Q: The target is a SnoaL-like protein from Bacteroidota, possibly a single domain of it: MSSVEKMIDQYILAWNQTGLESYSLEFEKCWGSNALYSDQYSEHTGVQGIADFADQSLKFAPDRKFSVLEIPECHHTYGRYAWKVETGGKTNVGYDYFEFNAEFKITKLISFFTLPDDYPIEKLG

The starting design is a 70-residue minibinder: SEADRRDRARLARLEAEADSLKGVVAAAYVQDPELAHKSPEFKRLERRFERVKRKVRRVRRRLDRRAGLI

A model of the two together, with the target as the first chain:
């Protein structure tokens, strides 16, 4: 297993924790101290930022489980992979672009996933 | 002015809170839209988000009035 594969496996493992302390501990193993998480709705910086986000979103899907759907593809310090999340008997798929450093810590991750059509998007503005 | 400086600091905190709440609202709905629709906790989250957005608009309007823009 490549170092990039291990890094992404650790990132997904971190998302599958429960509780802020566990999130922080596991994200720190793969996440740079000033790393940026970004999706189309919000951005979070550093270990505390992504751990807080993971902890808050868990409350609305307490049985969620994230999985890697493919071996990450990378070249130089850039990569991408697909993931799924399962909760309440449903599955959703997303795609991440990531950048990493020489210590194999993520420095930037941009996540892409589809908002279901029936959410009134104006509520997000 | 000191009032402007205080309001700009408050605005920054409120905007950061609004962005954080937006992310959680979106994540909750993406993860399980049917549970989110039925969850009292999700409705409270949405209401908190709306309250914070209203506070952002109020502080922005106060800054604009002091600057003579409205």
């Amino acid at each position: 297993m490549s170092s990039v594969e291990k890094m992404i496996d650790q990132y997904i493992l971190a998302w599958n924790q429960t509780g802020l302390e566990s999130y922080s501990l596991e994200f720190e193993k793969c996440w740079g101290s000033n790393a940026l998480y970004s999706d189309q709705y919000s951005e979070h910086t550093g270990v505390q930022g992504i751990a807080d986000f993971a902890d808050q979103s868990l409350k609305f899907a307490p049985d969620r489980k994230f999985s890697v759907l493919e071996i990450p593809e990378c070249h130089h310090t850039y990569g991408r992979y697909a993931w799924k999340v399962e909760t309440g008997g449903k599955t959703n798929v997303g795609y991440d672009y990531f950048e990493f450093n020489a210590e194999f810590k993520i420095t930037k991750l941009i996540s892409f996933f589809t908002l279901p059509d029936d959410y009134p998007i104006e509520k997000l503005g | 002015s000191e009032a402007d400086r205080r309001d700009r600091a408050r605005l920054a905190r409120l905007e950061a809170e609004a962005d954080s709440l937006k992310g959680v609202v979106a994540a909750a709905y993406v993860q399980d839209p049917e549970l989110a629709h039925k969850s009292p906790e999700f409705k409270r989250l949405e209401r908190r988000f709306e309250r914070v957005k209203r506070k952002v608009r109020r502080v922005r309007r106060r800054l604009d009035r002091r600057a003579g823009l409205i």

Where do they meet?

A: The binder's first helix lies against target Tyr41, Phe53, Phe60, Phe113 and the stretch from Leu115 to Leu124. Its second helix reaches target Lys90, and its third meets target Phe60, Tyr119 and the chain's end. All structures and binding effects here are computed, not measured. Each step alters the template, meaning the best design so far.

Q: Might the Glu41→Tyr + Phe49→Leu variant be expected to bind more poorly?

A: Yes, poorer binding is expected. In the binder's third helix, Glu41 grazes target Phe60 and Phe49 rests on target Leu124. The variant has no reliable pose, so neither its contacts nor the change responsible can be identified.

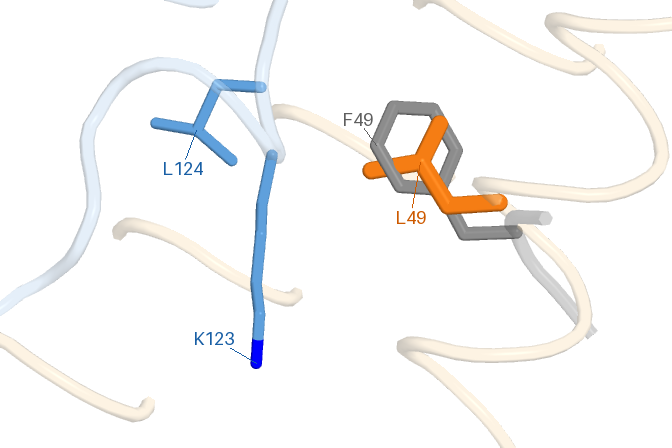
Phe49→Leu near target Lys123 and Leu124, with the old side chain gray, the new one orange and target residues blue. Dashes in these pictures mark polar contacts in a single prediction; the text follows the consensus of the predictions, so the two can differ.

Q: What's the likely effect of Asp19→Asn?

A: Likely a large gain in binding. In the first helix, Asp19 only brushes target Tyr41 and Ser42. Asn packs against Ser42 and hydrogen-bonds to the backbone of target Glu43. Its amide can donate a hydrogen bond and carries no charge to repel that glutamate, which may explain the gain. Asn19 joins the template.

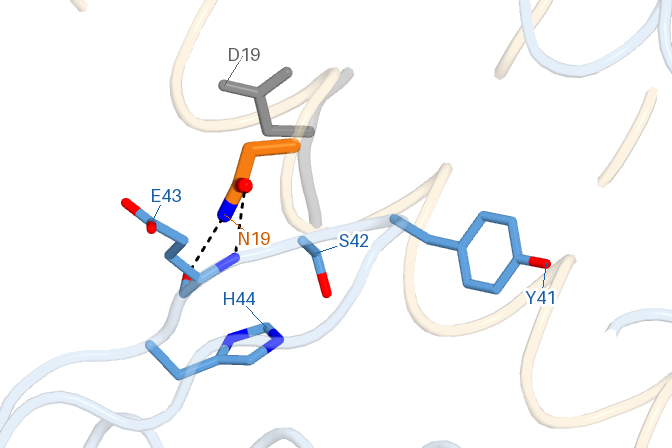
Asp19→Asn beside target Tyr41, Ser42, Glu43 and His44.

Q: Does Ala28→Trp + Lys53→Asn gain or lose affinity compared with the template?

A: It is predicted to lose affinity. First-helix Trp28 touches target Phe60 as Ala did, but binder Phe42 loses that ring. In the third helix, Lys53's hydrogen bonds to the backbone of target Lys123 and Gly125 give way to one with Leu124 and packing on Gly125. Either tryptophan's bulk or asparagine's shorter reach could be responsible.

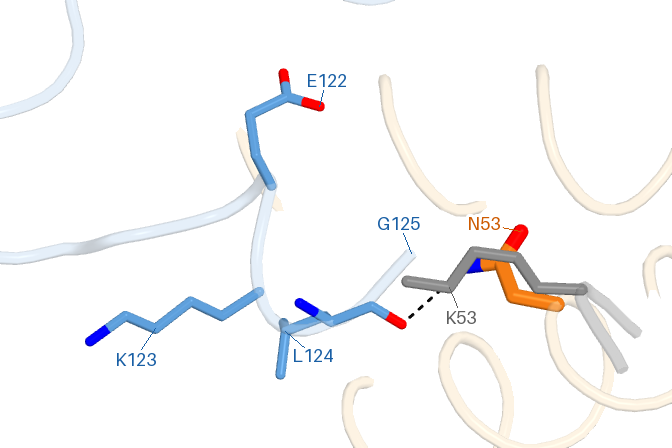
Lys53→Asn beside target Glu122 through Gly125.

Q: Can Ala26→Ile be regarded as beneficial for engaging the target?

A: No, it is predicted to be strongly detrimental. First-helix Ala26 rests on target Tyr41, and Ile also reaches target Leu115, Tyr119 and Leu124. However, binder Tyr29, Phe42 and Val25 lose their packing on those three residues, respectively. The larger side chain seems to win contacts by displacing its neighbors.

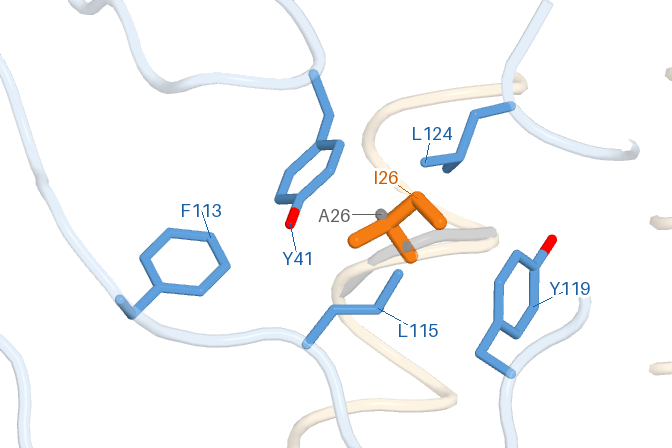
Ala26→Ile among target Tyr41, Phe113, Leu115, Tyr119 and Leu124.

Q: If Gly23→Val were made, would binding suffer?

A: Yes, predicted binding would suffer badly. Gly23, in the first helix, lightly touches target Tyr41, Ser42 and Phe53. With Val, no dependable pose emerges. The helix probably passes too close to the target here to admit a branched side chain.

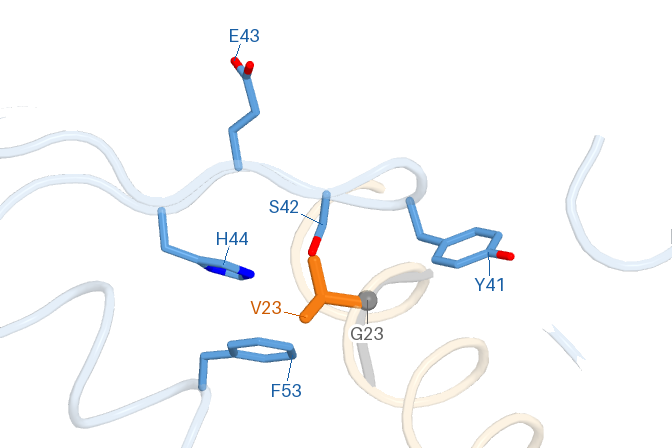
Gly23→Val, overlaid on the earlier design's pose, near target Tyr41, Ser42 and Phe53.

Q: Might Asn19→Gly be expected to weaken binding?

A: Yes, much poorer binding is expected. Gly gives up the packing on target Ser42 and the hydrogen bond to the Glu43 backbone, keeping only glancing contacts. It also tends to destabilize helices. Since Gly is uncharged too, Asn's advantage over Asp probably involves the amide itself.

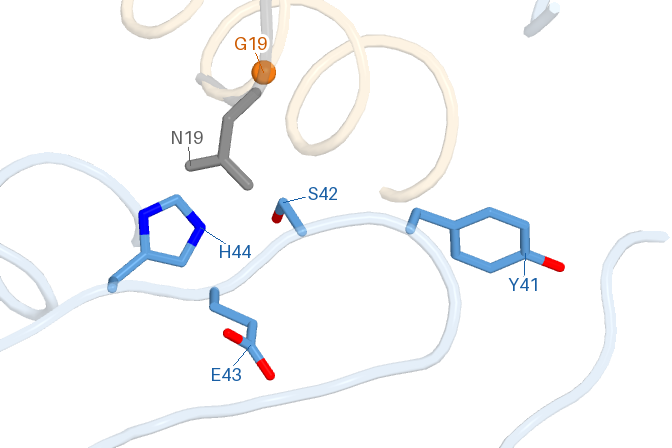
Asn19→Gly beside target Tyr41, Ser42, Glu43 and His44.

Q: What's the likely effect of Ala27→Gly?

A: Likely a large loss in binding. The methyl group of first-helix Ala27 sits against target Phe53, whereas Gly holds no lasting contact. Binder Ala26 picks up target Leu124, but Val25 loses it, and binder Phe42 leaves target Tyr119. A small cavity and a more flexible helix could both contribute.

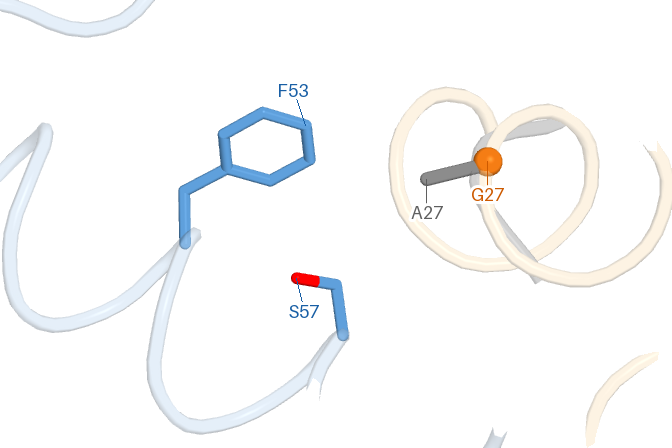
Ala27→Gly near target Phe53 and Ser57.

Q: Does Ala26→Glu gain or lose affinity against the template?

A: It loses a great deal of predicted affinity. Ala fits against target Tyr41, while the Glu variant has no trustworthy pose. The site appeared cramped for Ile, and Glu would also bring a charge into largely hydrophobic surroundings.

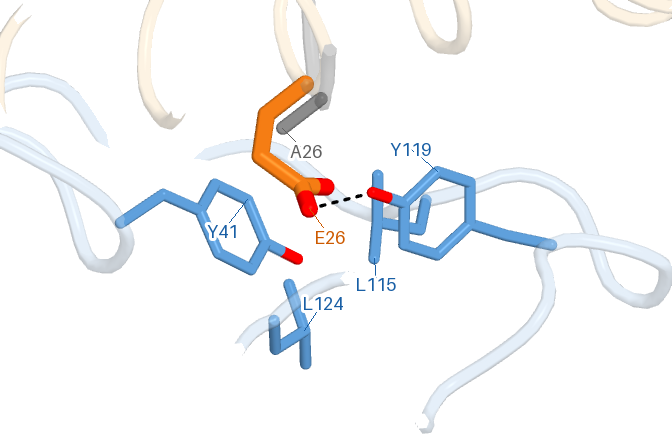
Ala26→Glu near target Tyr41, Leu115, Tyr119 and Leu124.

Q: Can Ala26→Leu + Leu35→Glu be regarded as beneficial?

A: No, the pair is computed to be highly detrimental. The template has Ala26 on target Tyr41 and second-helix Leu35 on target Phe60, but the variant's placement is uncertain. Crowding at position 26 and a charge beside an aromatic ring are both plausible causes, and this step cannot separate them.

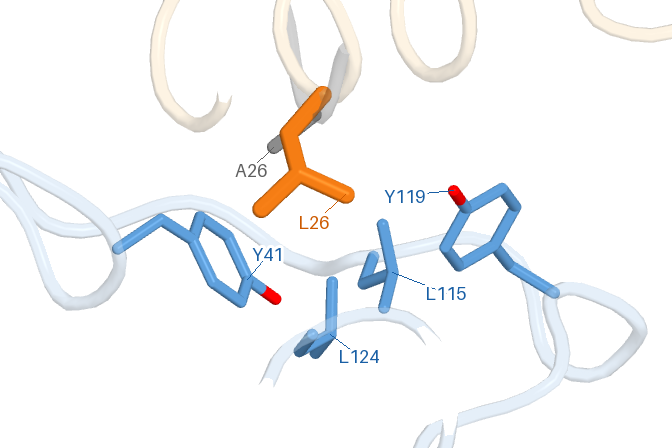
Ala26→Leu near target Tyr41, Leu115, Tyr119 and Leu124.

Q: If Glu50→Leu were made, would binding suffer?

A: Yes, binding is predicted to suffer. Third-helix Glu50 just grazes target Lys123. Leu adds packing on target Leu124, but binder Lys53 loses its hydrogen bond to the backbone of target Gly125. The new hydrophobic contact apparently fails to repay the lost polar one.

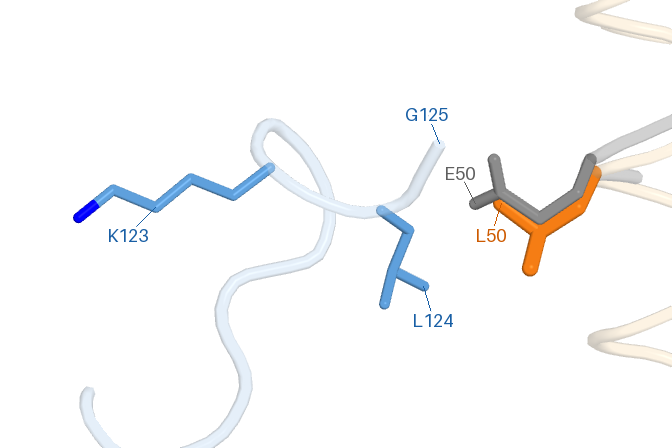
Glu50→Leu beside target Lys123, Leu124 and Gly125.

Q: Might the Leu35→Asn variant be expected to bind more poorly?

A: Yes, far poorer binding is expected. Leu35 leans on target Phe60, while the polar Asn finds no stable partner. Binder Pro33 gains target Pro116, but binder Phe42 loses target Tyr119. Leucine may also help hold the binder's helices in place, a job for which Asn is poorly suited.

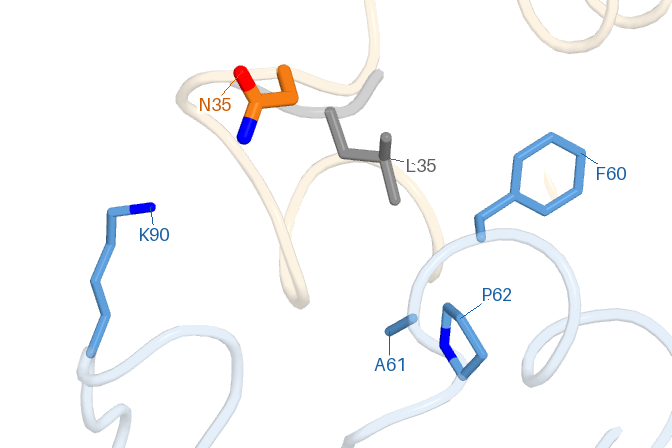
Leu35→Asn near target Phe60, Ala61, Pro62 and Lys90.

Q: What's the likely effect of Phe42→Tyr?

A: Likely a loss in binding. Third-helix Phe42 spans target Phe60 and Tyr119, and Tyr keeps only Phe60. Binder Glu46 also loses its hydrogen bond to Tyr119, while binder Val25 and Tyr29 lose packing on target Leu124 and Asp118, respectively. The added hydroxyl seems to disturb a close-fitting aromatic cluster.

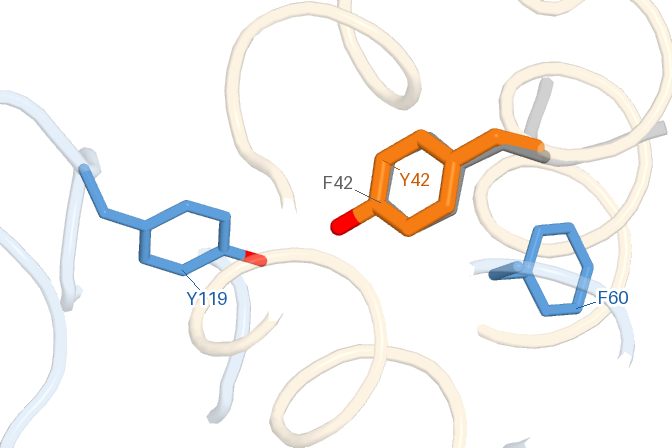
Phe42→Tyr with target Phe60 and Tyr119.

Q: Does His37→Arg gain or lose affinity relative to the template?

A: It is predicted to gain affinity. Second-helix His37 scarcely reaches target Asp118, whereas the longer, positively charged Arg forms a salt bridge with it, the probable source of the gain. Binder Leu35 loses its packing on target Phe60, so that contact alone may not explain the earlier cost of Asn35. Arg37 joins Asn19 in the template.

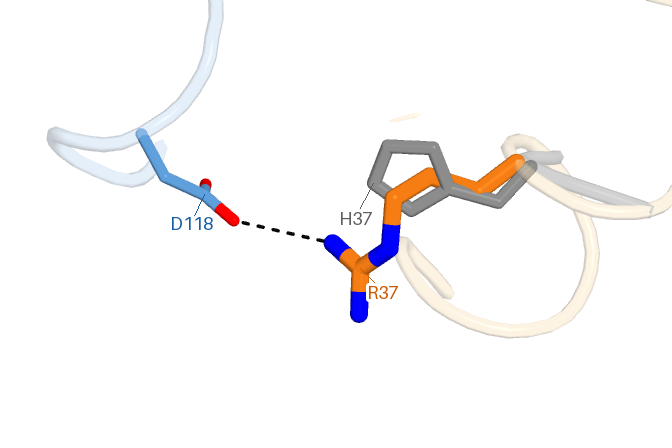
His37→Arg with target Asp118.

Q: Can Tyr29→His + Phe49→Arg be regarded as beneficial?

A: No, it is expected to be severely detrimental. First-helix Tyr29 covers target Leu115, Pro116, Asp118 and Tyr119 and hydrogen-bonds to Asp118, while His retains only Tyr119. Arg49 still packs on target Leu124 and adds hydrogen bonds to the backbone of target Lys123 through Gly125. Yet binder Phe42 and Glu46 lose Tyr119, binder Lys53 loses Lys123, and binder Asp32 nears the like-charged target Asp63. The smaller ring at 29 is a suspect, though neither change is isolated.

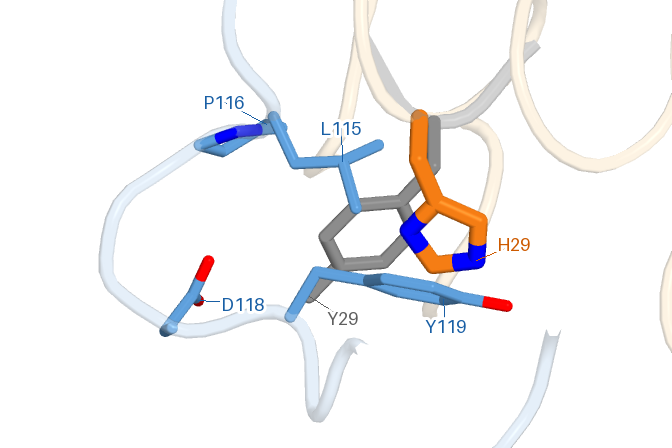
Tyr29→His beside target Leu115, Pro116, Asp118 and Tyr119.

Q: If Ala26→Val + Gln31→Gly were made, would binding suffer?

A: Yes, predicted binding would suffer. Val26 adds target Phe113 and Leu124 to Tyr41, while binder Tyr29 loses target Leu115. Late in the first helix, Gln31 packs on target Ala61 and hydrogen-bonds to Arg64 and the Ser57 backbone. Gly trades all that for a backbone hydrogen bond to target Thr87, with some new packing by binder Val30 and Asp32. Crowding, the lost polar network or both may be at work.

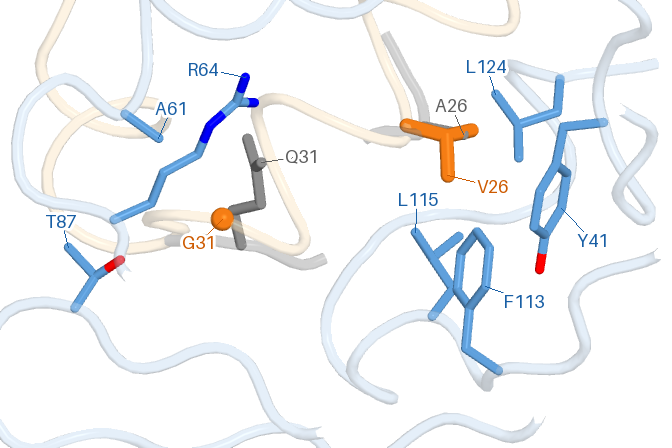
Gln31→Gly and Ala26→Val, with target Tyr41, Ala61, Arg64, Thr87, Phe113 and Leu124.

Q: Might Val30→Phe + Ser39→Met be expected to bind more poorly?

A: No, it should bind better, by prediction. First-helix Phe30 keeps Val's contact with target Phe113 and its backbone hydrogen bond to Asn92, and trades Leu115 for packing on Trp83 and Asn92. In the loop before the third helix, Met39 packs against target Phe60, which Ser hardly reached. Binder Ala26 takes over target Leu115 from Tyr29, and binder Gln31 and Pro33 gain contacts with target Asn92 and Pro116. Both changes plausibly cover more hydrophobic surface, so neither can be singled out. Both enter the template.

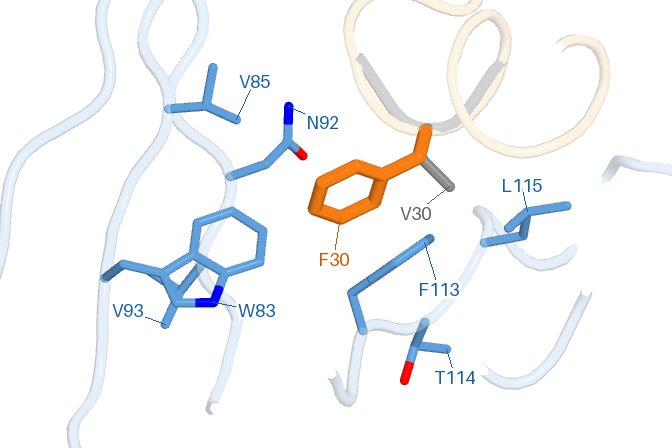
Val30→Phe among target Trp83, Val85, Asn92, Phe113 and Leu115.

Q: What's the likely effect of Val24→Ile?

A: Likely no real change in binding. Both residues pack from the first helix onto target Gln56 and Phe60. The extra carbon seems to be accommodated without finding a new partner, and the template keeps Val24.

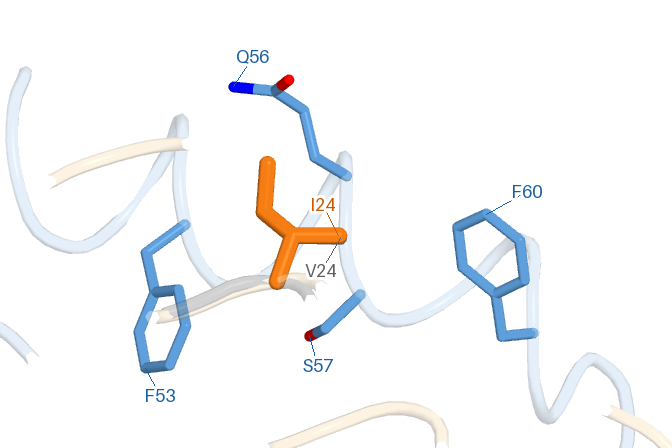
Val24→Ile near target Phe53, Gln56, Ser57 and Phe60.

Q: Which design is best overall?

A: The one carrying Asp19→Asn + Val30→Phe + His37→Arg + Ser39→Met. Its modelled interface is well defined, and it is predicted to bind far better than the start: SEADRRDRARLARLEAEANSLKGVVAAAYFQDPELARKMPEFKRLERRFERVKRKVRRVRRRLDRRAGLI

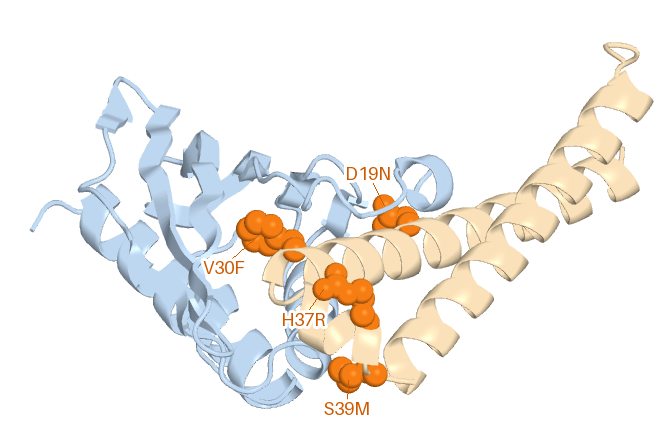
The final complex, with the target pale blue, the binder pale orange and side chains that differ from the start as orange spheres.

Q: What does this target want from a binder?

A: The predictions favor a close-fitting first helix with small residues facing the target: Gly23, Ala26 on target Tyr41, and Ala27 on target Phe53. Around these they favor hydrophobic side chains: Val or Ile at 24, Leu35, and Phe42 spanning target Phe60 and Tyr119. Phe30 by target Trp83 and Met39 on target Phe60 are supported as a pair.

Polar groups do best with a specific partner, such as Asn19 at the backbone of target Glu43 and Arg37 at target Asp118. Binder Tyr29, Gln31, Phe49 and Lys53 also carry the interface and look worth keeping, although each is replaced only alongside another change.

The predictions argue against enlarging positions 23 or 26, placing Gly at 19 or 27, making 35 polar, adding a hydroxyl at 42 or putting Leu at 50. Extra contacts at one position tend not to help when neighboring residues lose their hold on target Tyr119 or the chain's end.